# Tuning an antibody Fv against an Acinetobacter immunity protein

The starting design is an antibody Fv that sits against a largely helical target, the type VI secretion system amidase immunity protein of Acinetobacter rudis (possibly one domain of it). All structures and binding effects described here come from computational prediction, not from experiment.

Target sequence: MTFANATDFKTTYCQTISNIATLSMTLRQDNKTLEYSQRYLKDQYLSQAQLDKGSEDYQAYAAVFDSLTQLAYDYPVATTQESKDLQIKAYAAQMRSTCAESIN

Starting design: VH: QVQLVQSGAEVQKPGASVKVSCKASGYTFLIGDINWVRQATGQGLEWMGWMDLEDGDTGYAQKFQGRVTLTRNTSISTAYMELTSLRSEDTAVYYCATPNALLARLGYMFAYWGQGTLVTVSS VL: DIQLTQSPSSLSASVGDSVTITCRASQGIDNELAWYQQRPGKVPEVLIYAASRRLSGVPSRFSGSGSGTDFTLTISSLQPEDVATYYCQKSDDEPFTFGQGTRLEIK

Predicted complex (target, then binder):
């Protein structure tokens, strides 16, 4: 008897949230403006969601992208690359965990 | 753009095995699990199983349990489906397919499809 | 395992007609049902997700409805390019089963 993972789509979504969080904090640590980063992530990644920009689902995801980015900008820009890398990893892990808790 | 590119057509004899590859490219962070779906000529779509590219975990449709094995090579972003003990009824086009990871919260539907691989089983 | 049964198995209609295809699940799946179009010689493409929501670029003449066990796909003002086989798919949890398909032809 083989036990299958019954919640794979939820794991996939939260992994994607973690990836966007990684990109958001990377942009933060690279000193991009908040406005630039929010626009960039939506233009480059949300555009691939196969959703009309006027749709309710698009607007819901746009709010998620904007919130992930805004939260990343509450953190300071670190002074060393090692500290930047740690902040990026920590932020992504925290957003993945928050995502996983909110779905369950 | 996400693309799934499959290996070429196969001709096999009954009792043999076949291994079909599926290479993912493009915005790969949008790719969820790789699923395999087959379609016999003039017939419907039949889901065979899924594999998580990240950790290699799998689930199989009961019909194929014991005959199908899904594997991956993450260094080249490639999934594999191997079907053993082939019969003439296994003659079909085999597709790899994957959900859009952003949309997966709204349902597990296959937004991206490979071009299909014809596997012919004949004596 | 949850089974999906589509009706009808095939139909023939004229350009401009409105057609309805049904999909019945043997057990409840809330609204996690997708509809696919497969044109002759082409790979399947998602039209509708979450029972009623269109993907970008899908014409508004395609609409989905239903929840629980009974779902419909409606194609209003049928066009020649709508010749295809249509599938529903259970998208809630494995197995990710497809319906048997509905073949649409234009007379």
């Amino acid at each position: 008897m083989t036990f299958a993972n019954a919640t794979d789509f939820k794991t996939t979504y939260c992994q994607t949230i973690s990836n966007i969080a990684t990109l958001s904090m990377t942009l933060r640590q690279d000193n991009k403006t908040l406005e630039y980063s929010q626009r960039y992530l939506k233009d480059q990644y949300l555009s691939q969601a196969q959703l009309d920009k006027g749709s309710e689902d698009y607007q819901a995801y746009a709010a998620v992208f904007d919130s992930l980015t805004q939260l990343a900008y509450d953190y300071p820009v670190a002074t060393t690359q090692e500290s930047k890398d740690l902040q990026i990893k920590a932020y992504a892990a925290q957003m993945r965990s928050t995502c996983a808790e909110s779905i369950n | 753009q996400v693309q799934l590119v499959q290996s070429g057509a196969e001709v096999q004899k009954p009792g043999a095995s076949v291994k079909v590859s599926c290479k993912a490219s493009g915005y790969t962070f949008l790719i969820g699990d790789i699923n395999w779906v087959r379609q016999a000529t003039g017939q419907g779509l039949e889901w065979m199983g899924w594999m998580d590219l990240e950790d290699g975990d799998t689930g199989y449709a009961q019909k194929f349990q014991g005959r199908v094995t899904l594997t991956r090579n993450t260094s080249i972003s490639t999934a594999y489906m191997e079907l053993t003990s082939l019969r003439s009824e296994d003659t079909a086009v085999y597709y790899c397919a994957t959900p859009n990871a952003l949309l997966a919260r709204l349902g597990y539907m296959f937004a991206y499809w490979g071009q299909g691989t014809l596997v012919t089983v004949s004596s | 395992d949850i089974q999906l049964t589509q009706s009808p198995s095939s139909l023939s209609a004229s350009v401009g007609d409105s057609v309805t295809i049904t999909c019945r699940a043997s057990q409840g799946i809330d609204n996690e049902l997708a509809w696919y179009q497969q044109r002759p010689g082409k790979v399947p493409e998602v039209l509708i997700y979450a029972a009623s929501r269109r993907l970008s670029g899908v014409p508004s003449r395609f609409s989905g409805s239903g929840s629980g066990t009974d779902f419909t796909l409606t194609i209003s003002s049928l066009q020649p390019e709508d010749v295809a086989t249509y599938y529903c798919q259970k998208s809630d949890d494995e197995p990710f089963t497809f319906g048997q398909g509905t073949r649409l032809e234009i007379k």

The prefixes H: and L: mark the binder's heavy and light chains, and unprefixed residues belong to the target. Numbering is sequential along each chain and follows no antibody scheme.

CDR-H1 rests on the helices bearing Asn19 and Tyr45, while CDR-H3 reaches toward Phe9, Thr16, Tyr61 and Phe65. The light chain meets the Gln50–Asp52 loop and Asp57. Each mutant is made from, and compared with, the best design so far, called the incumbent.

## H:Tyr27→Arg

What happens when arginine replaces this CDR-H1 tyrosine?

Prediction: The mutation is tolerated, and the incumbent stays. The tyrosine lies against Tyr45 and Gln48, whereas arginine only grazes Tyr45. The ring's packing seems dispensable.

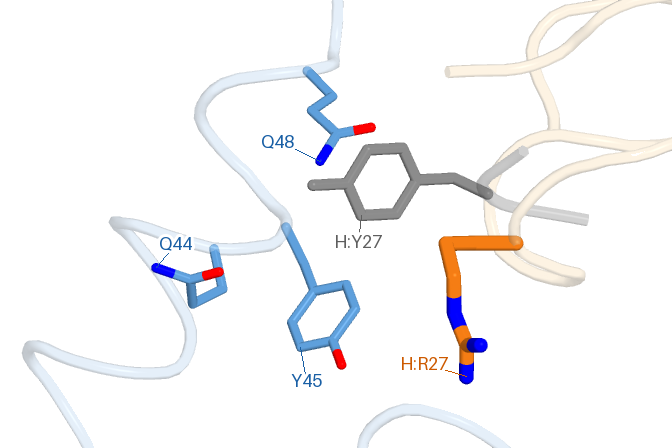
H:Tyr27→Arg beside Gln44, Tyr45 and Gln48, with the old side chain gray, the new one orange and target residues blue. Each close-up shows one of several predicted models, with close polar atoms joined by dashes; the discussion ignores those that don't recur across predictions.

## H:Leu102→Ala

How does alanine fare at this CDR-H3 position?

Prediction: It impairs binding and is dropped. Leucine nestles against Thr16, Ala49 and Phe65, with a backbone hydrogen bond to Tyr61. The mutant cannot be placed reliably, probably because a methyl group leaves this largely nonpolar site underfilled.

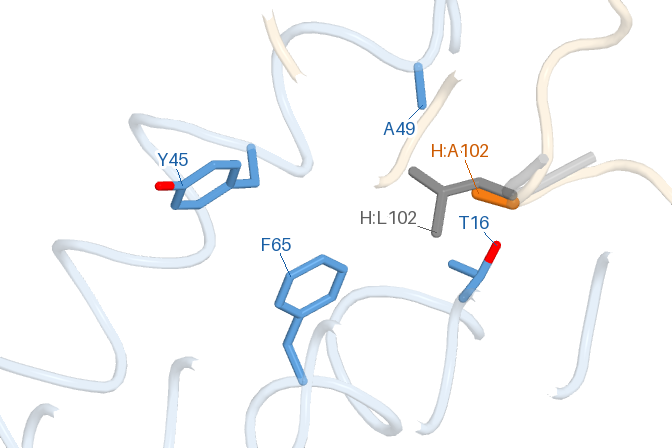
H:Leu102→Ala with Thr16, Tyr45, Ala49 and Phe65.

## H:Ala111→Gln

What does glutamine do near the end of CDR-H3?

Prediction: The mutant binds better and becomes the incumbent. Alanine hardly reaches Gln50, but the longer, polar glutamine hydrogen-bonds to it. That bond plausibly outweighs the loss of contact between H:Ala104 and Thr12.

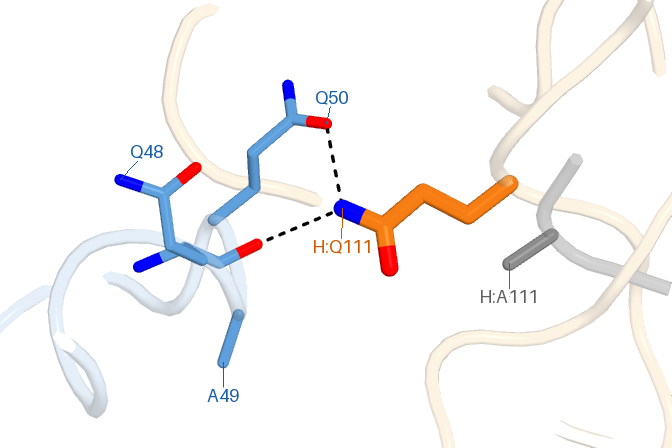
H:Ala111→Gln with Gln48, Ala49 and Gln50.

## L:Ser56→Val

What follows from putting valine here in CDR-L2?

Prediction: The mutation is damaging and is discarded. Serine lies against Gln50 and Leu51 and shares a backbone-to-backbone hydrogen bond with Gln50. With valine the docking becomes uncertain, so a branched, nonpolar side chain may hinder this close approach.

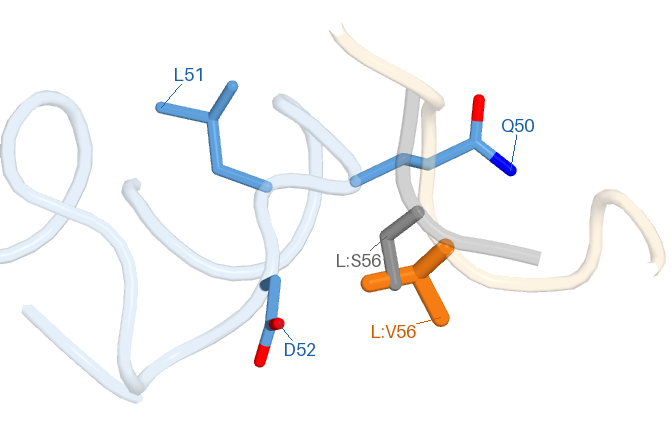
L:Ser56→Val with Gln50, Leu51 and Asp52.

## H:Leu102→Met

How does methionine compare with leucine in CDR-H3?

Prediction: It binds much worse, so leucine stays. Leucine touches Thr16 and Phe65 and bonds to Tyr61 through its backbone, while the mutant has no dependable placement. Since alanine also fares poorly, the site seems to need leucine's branched shape as well as its hydrophobicity.

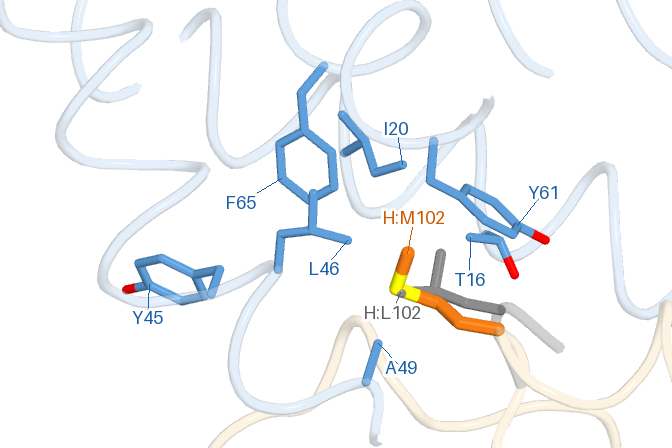
H:Leu102→Met amid target residues including Thr16, Tyr61 and Phe65.

## H:Ala101→Asn

What is the effect of asparagine at this CDR-H3 position?

Prediction: Binding is essentially unchanged, and alanine is retained. Asparagine keeps alanine's contact with Thr16 and adds Thr12, while L:Arg53 stops packing against Asp57. A modest polar group apparently fits here without offering a net gain.

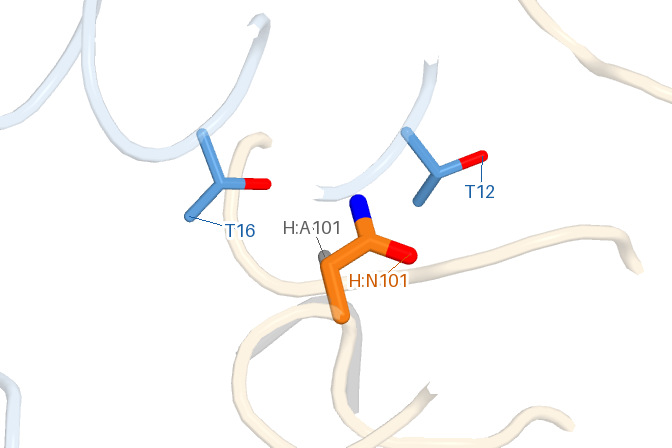
H:Ala101→Asn with Thr12 and Thr16.

## H:Asn100→Leu

What comes of exchanging this CDR-H3 asparagine for leucine?

Prediction: The mutation is advantageous and is carried forward. Asparagine's hydrogen bond to the Gln48 backbone gives way to nonpolar contact with Ala49. Elsewhere, H:Val2 gains a backbone hydrogen bond to Gln48, H:Leu102 settles against Tyr61, and H:Ala101 moves from Thr16 to Thr12. H:Phe29 loses its packing with Thr16, as does H:Leu103 with Leu51. The benefit may come from this resettling as well as from leucine itself.

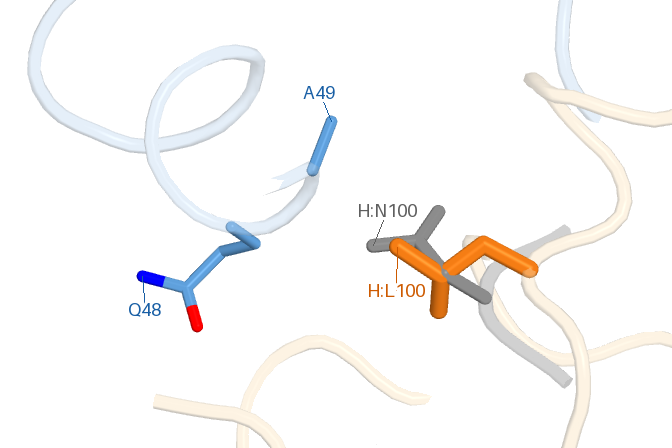
H:Asn100→Leu with Gln48 and Ala49.

## H:Phe29→Ile

How does the design respond to isoleucine here in CDR-H1?

Prediction: Binding improves, making this mutant the incumbent. Both side chains lie against Asn19, Leu23 and Tyr45, but the backbone hydrogen bond switches from Thr16 to Asn19. L:Asp93 also loses a hydrogen bond to Asn5. The smaller hydrophobe may seat the loop more comfortably, though such similar contacts leave the cause open.

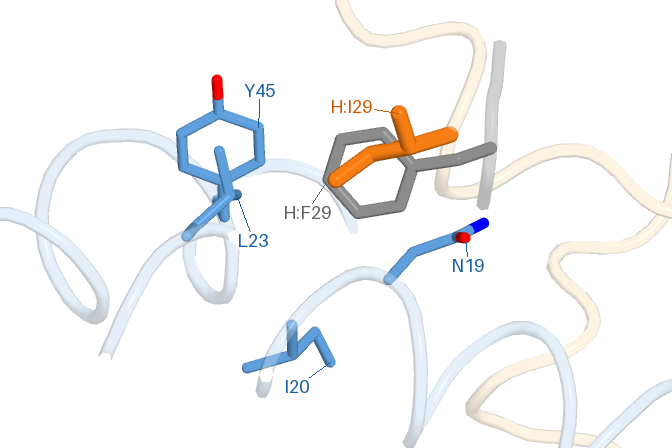
H:Phe29→Ile with Asn19, Ile20, Leu23 and Tyr45.

## H:Leu100→His

What does histidine make of the same CDR-H3 position that now holds leucine?

Prediction: It impairs binding severely and is rejected. Histidine keeps leucine's contacts with Gln48 and Ala49 and adds a hydrogen bond to the Tyr45 backbone, but the binder shifts. H:Arg105 now meets Tyr13 and Tyr61, and H:Ala101 returns to Thr16, while the H:Val2 bond to Gln48 and the H:Ala104 contact with Phe9 disappear. An extra hydrogen bond seems a poor trade for disturbing the wider interface.

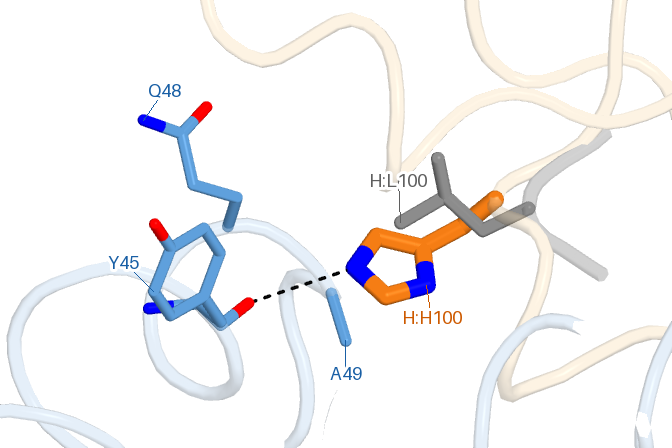
H:Leu100→His with Tyr45, Gln48 and Ala49.

## L:Glu32→Ser

What happens if this CDR-L1 glutamate becomes serine?

Prediction: The mutant binds about as well and is not adopted. Glutamate touches Met1, while serine finds no lasting partner. This contact with the target's N-terminus appears to matter little.

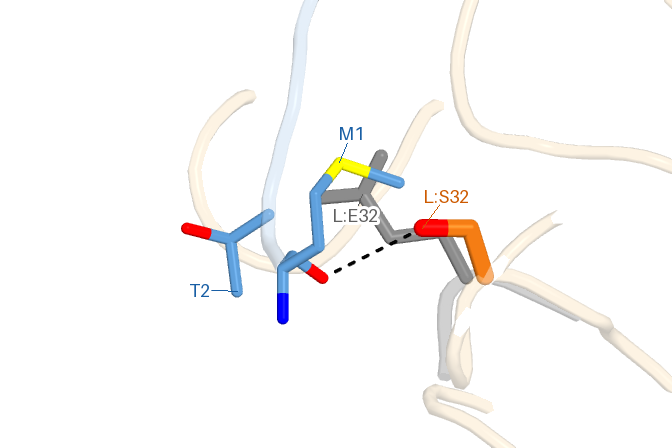
L:Glu32→Ser with Met1 and Thr2.

## H:Arg105→Pro

How does CDR-H3 respond to proline in place of arginine?

Prediction: The mutation is tolerated, leaving the incumbent in place. Arginine lies against Phe3, and proline against Tyr13. One aromatic neighbor seems to substitute for another, with no evident need for the positive charge.

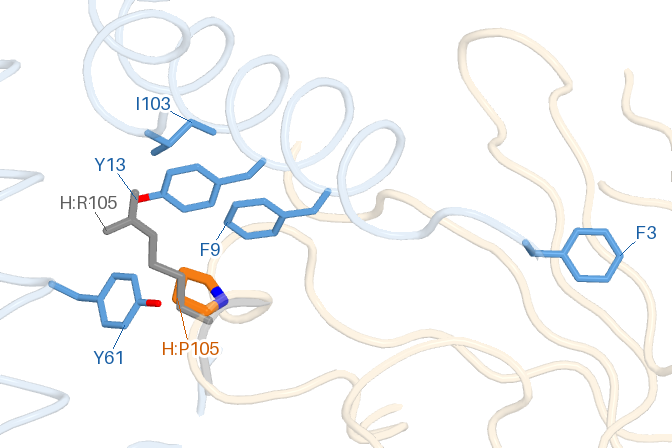
H:Arg105→Pro among target residues including Phe3, Phe9 and Tyr13.

## H:Ala101→Phe

What results from an aromatic ring at this CDR-H3 position?

Prediction: The mutant binds worse, so alanine stays. Both residues touch Thr12, and the ring gains no further partner. The contacts do not explain the decline, but asparagine's earlier neutrality suggests limited room.

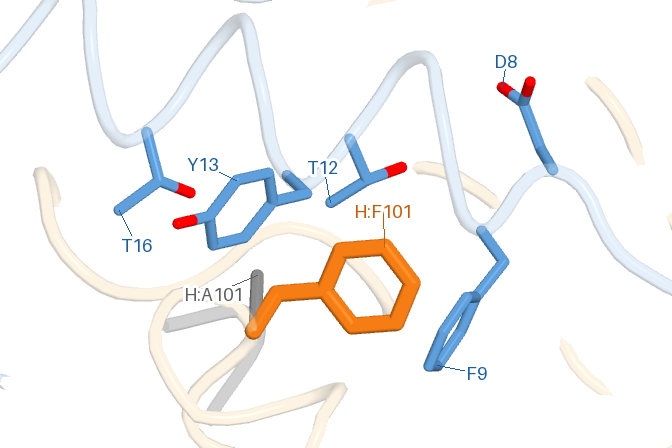
H:Ala101→Phe among target residues including Phe9, Thr12 and Thr16.

## H:Tyr27→His

How does histidine compare with tyrosine in CDR-H1?

Prediction: There is no appreciable change, and tyrosine remains. In the incumbent it lies along Gln44, Tyr45 and Gln48 and hydrogen-bonds to Gln44. Histidine keeps the Tyr45 and Gln48 contacts and bonds to the Gln44 backbone. Together with the arginine result, this suggests a permissive position.

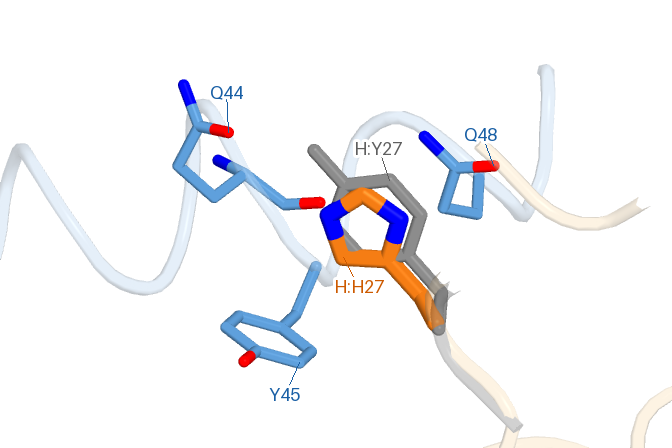
H:Tyr27→His with Gln44, Tyr45 and Gln48.

## L:Asp93→Phe

What does phenylalanine do in place of this CDR-L3 aspartate?

Prediction: The effect is neutral, and the mutation is left behind. Contact moves from Ala4 to Thr2. The target's N-terminal loop appears indifferent to whether this neighbor is acidic or aromatic.

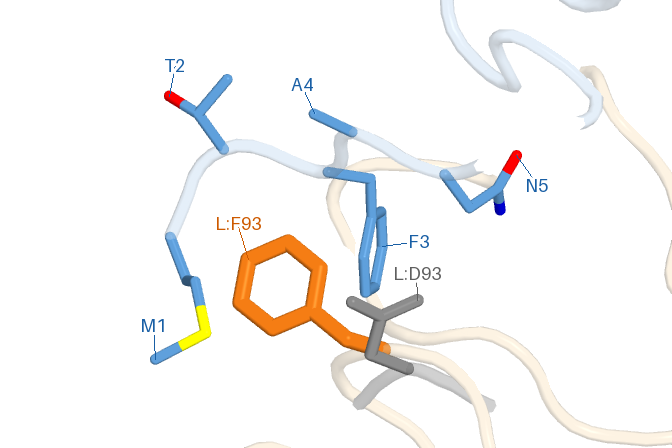
L:Asp93→Phe beside the stretch from Met1 to Asn5.

## H:Asp55→Leu

What follows when this CDR-H2 aspartate becomes leucine?

Prediction: Binding stays much the same, as does the incumbent. Aspartate has no consistent target partner, and leucine merely brushes Thr11. The position is probably too peripheral for added hydrophobicity to help.

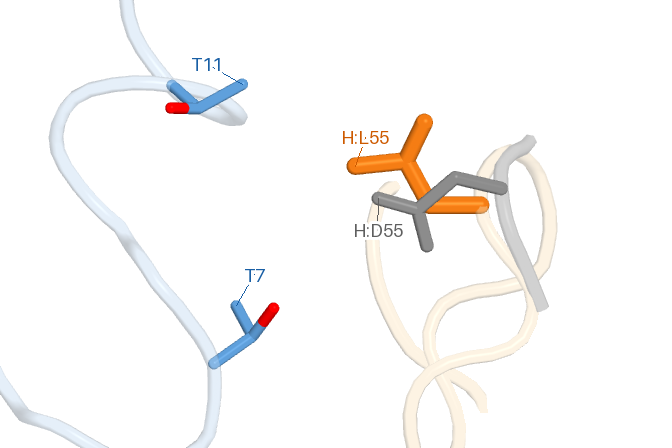
H:Asp55→Leu with Thr7 and Thr11.

## L:Leu55→Gln

How does glutamine fare at this CDR-L2 position?

Prediction: It is highly damaging and is discarded. Leucine makes only glancing contact with Ala49, Gln50 and Leu51, yet the mutant cannot be docked with any certainty. Those light contacts hardly explain the drop. Leucine may instead support the binder's own structure beside L:Ser56.

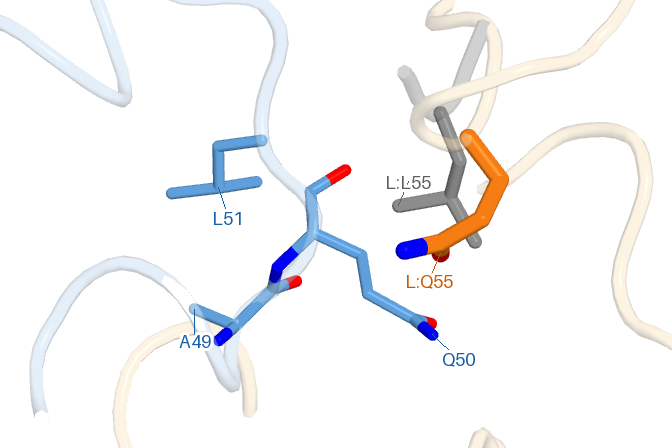
L:Leu55→Gln, with the mutant overlaid on the incumbent's pose, near Ala49, Gln50 and Leu51.

## L:Tyr49→Thr

What is the effect of threonine at this framework position?

Prediction: The mutant binds far worse and is rejected. Tyrosine rests against Leu51 and Asp57 and hydrogen-bonds to Asp57, whereas threonine keeps no persistent target contact. H:Leu106 also loses Tyr61, although L:Ser56 picks up Leu51. Threonine has a hydroxyl too, but presumably lacks the reach and broad surface of the ring.

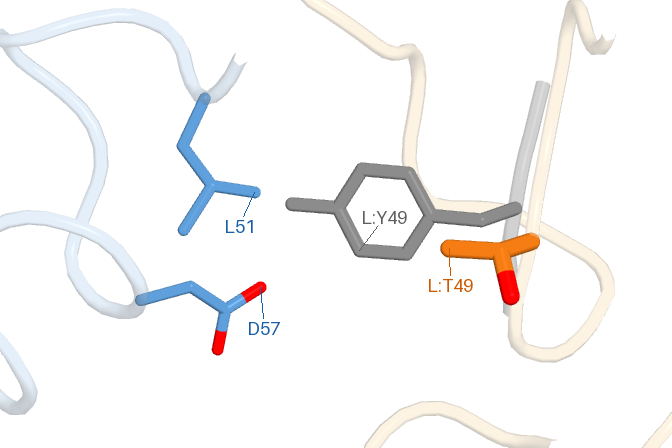
L:Tyr49→Thr with Leu51 and Asp57.

## The resulting design

The best design combines H:Ala111→Gln, H:Asn100→Leu and H:Phe29→Ile. It is predicted to bind far better than the start, with moderate confidence in the modelled interface.

Final design: VH: QVQLVQSGAEVQKPGASVKVSCKASGYTILIGDINWVRQATGQGLEWMGWMDLEDGDTGYAQKFQGRVTLTRNTSISTAYMELTSLRSEDTAVYYCATPLALLARLGYMFQYWGQGTLVTVSS VL: DIQLTQSPSSLSASVGDSVTITCRASQGIDNELAWYQQRPGKVPEVLIYAASRRLSGVPSRFSGSGSGTDFTLTISSLQPEDVATYYCQKSDDEPFTFGQGTRLEIK

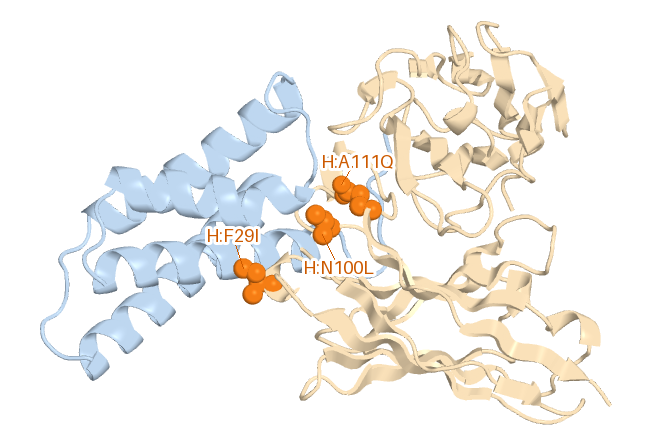
The whole final complex, with the target pale blue, the binder pale orange and the side chains that differ from the start as orange spheres.

## What this target wants

On the target's helices, the predictions favor well-fitted aliphatic side chains: H:Leu102 against Thr16, Tyr61 and Phe65, H:Leu100 against Gln48 and Ala49, and H:Ile29 against Asn19, Leu23 and Tyr45.

Around the Gln50 loop and Asp57, they favor polar groups with suitable reach. H:Gln111 hydrogen-bonds to the Ala49 backbone in the final model, the small L:Ser56 pairs its backbone with Gln50, and L:Tyr49 spans Leu51 and Asp57. The nonpolar L:Leu55 is worth keeping despite its light contact.

The predictions disfavor alanine or methionine at H:102, histidine at H:100, a bulky ring at H:101, valine at L:56, glutamine at L:55 and threonine at L:49. The substitutions tried at H:27, H:55, H:105, L:32 and L:93 make little predicted difference, suggesting that these positions allow more freedom.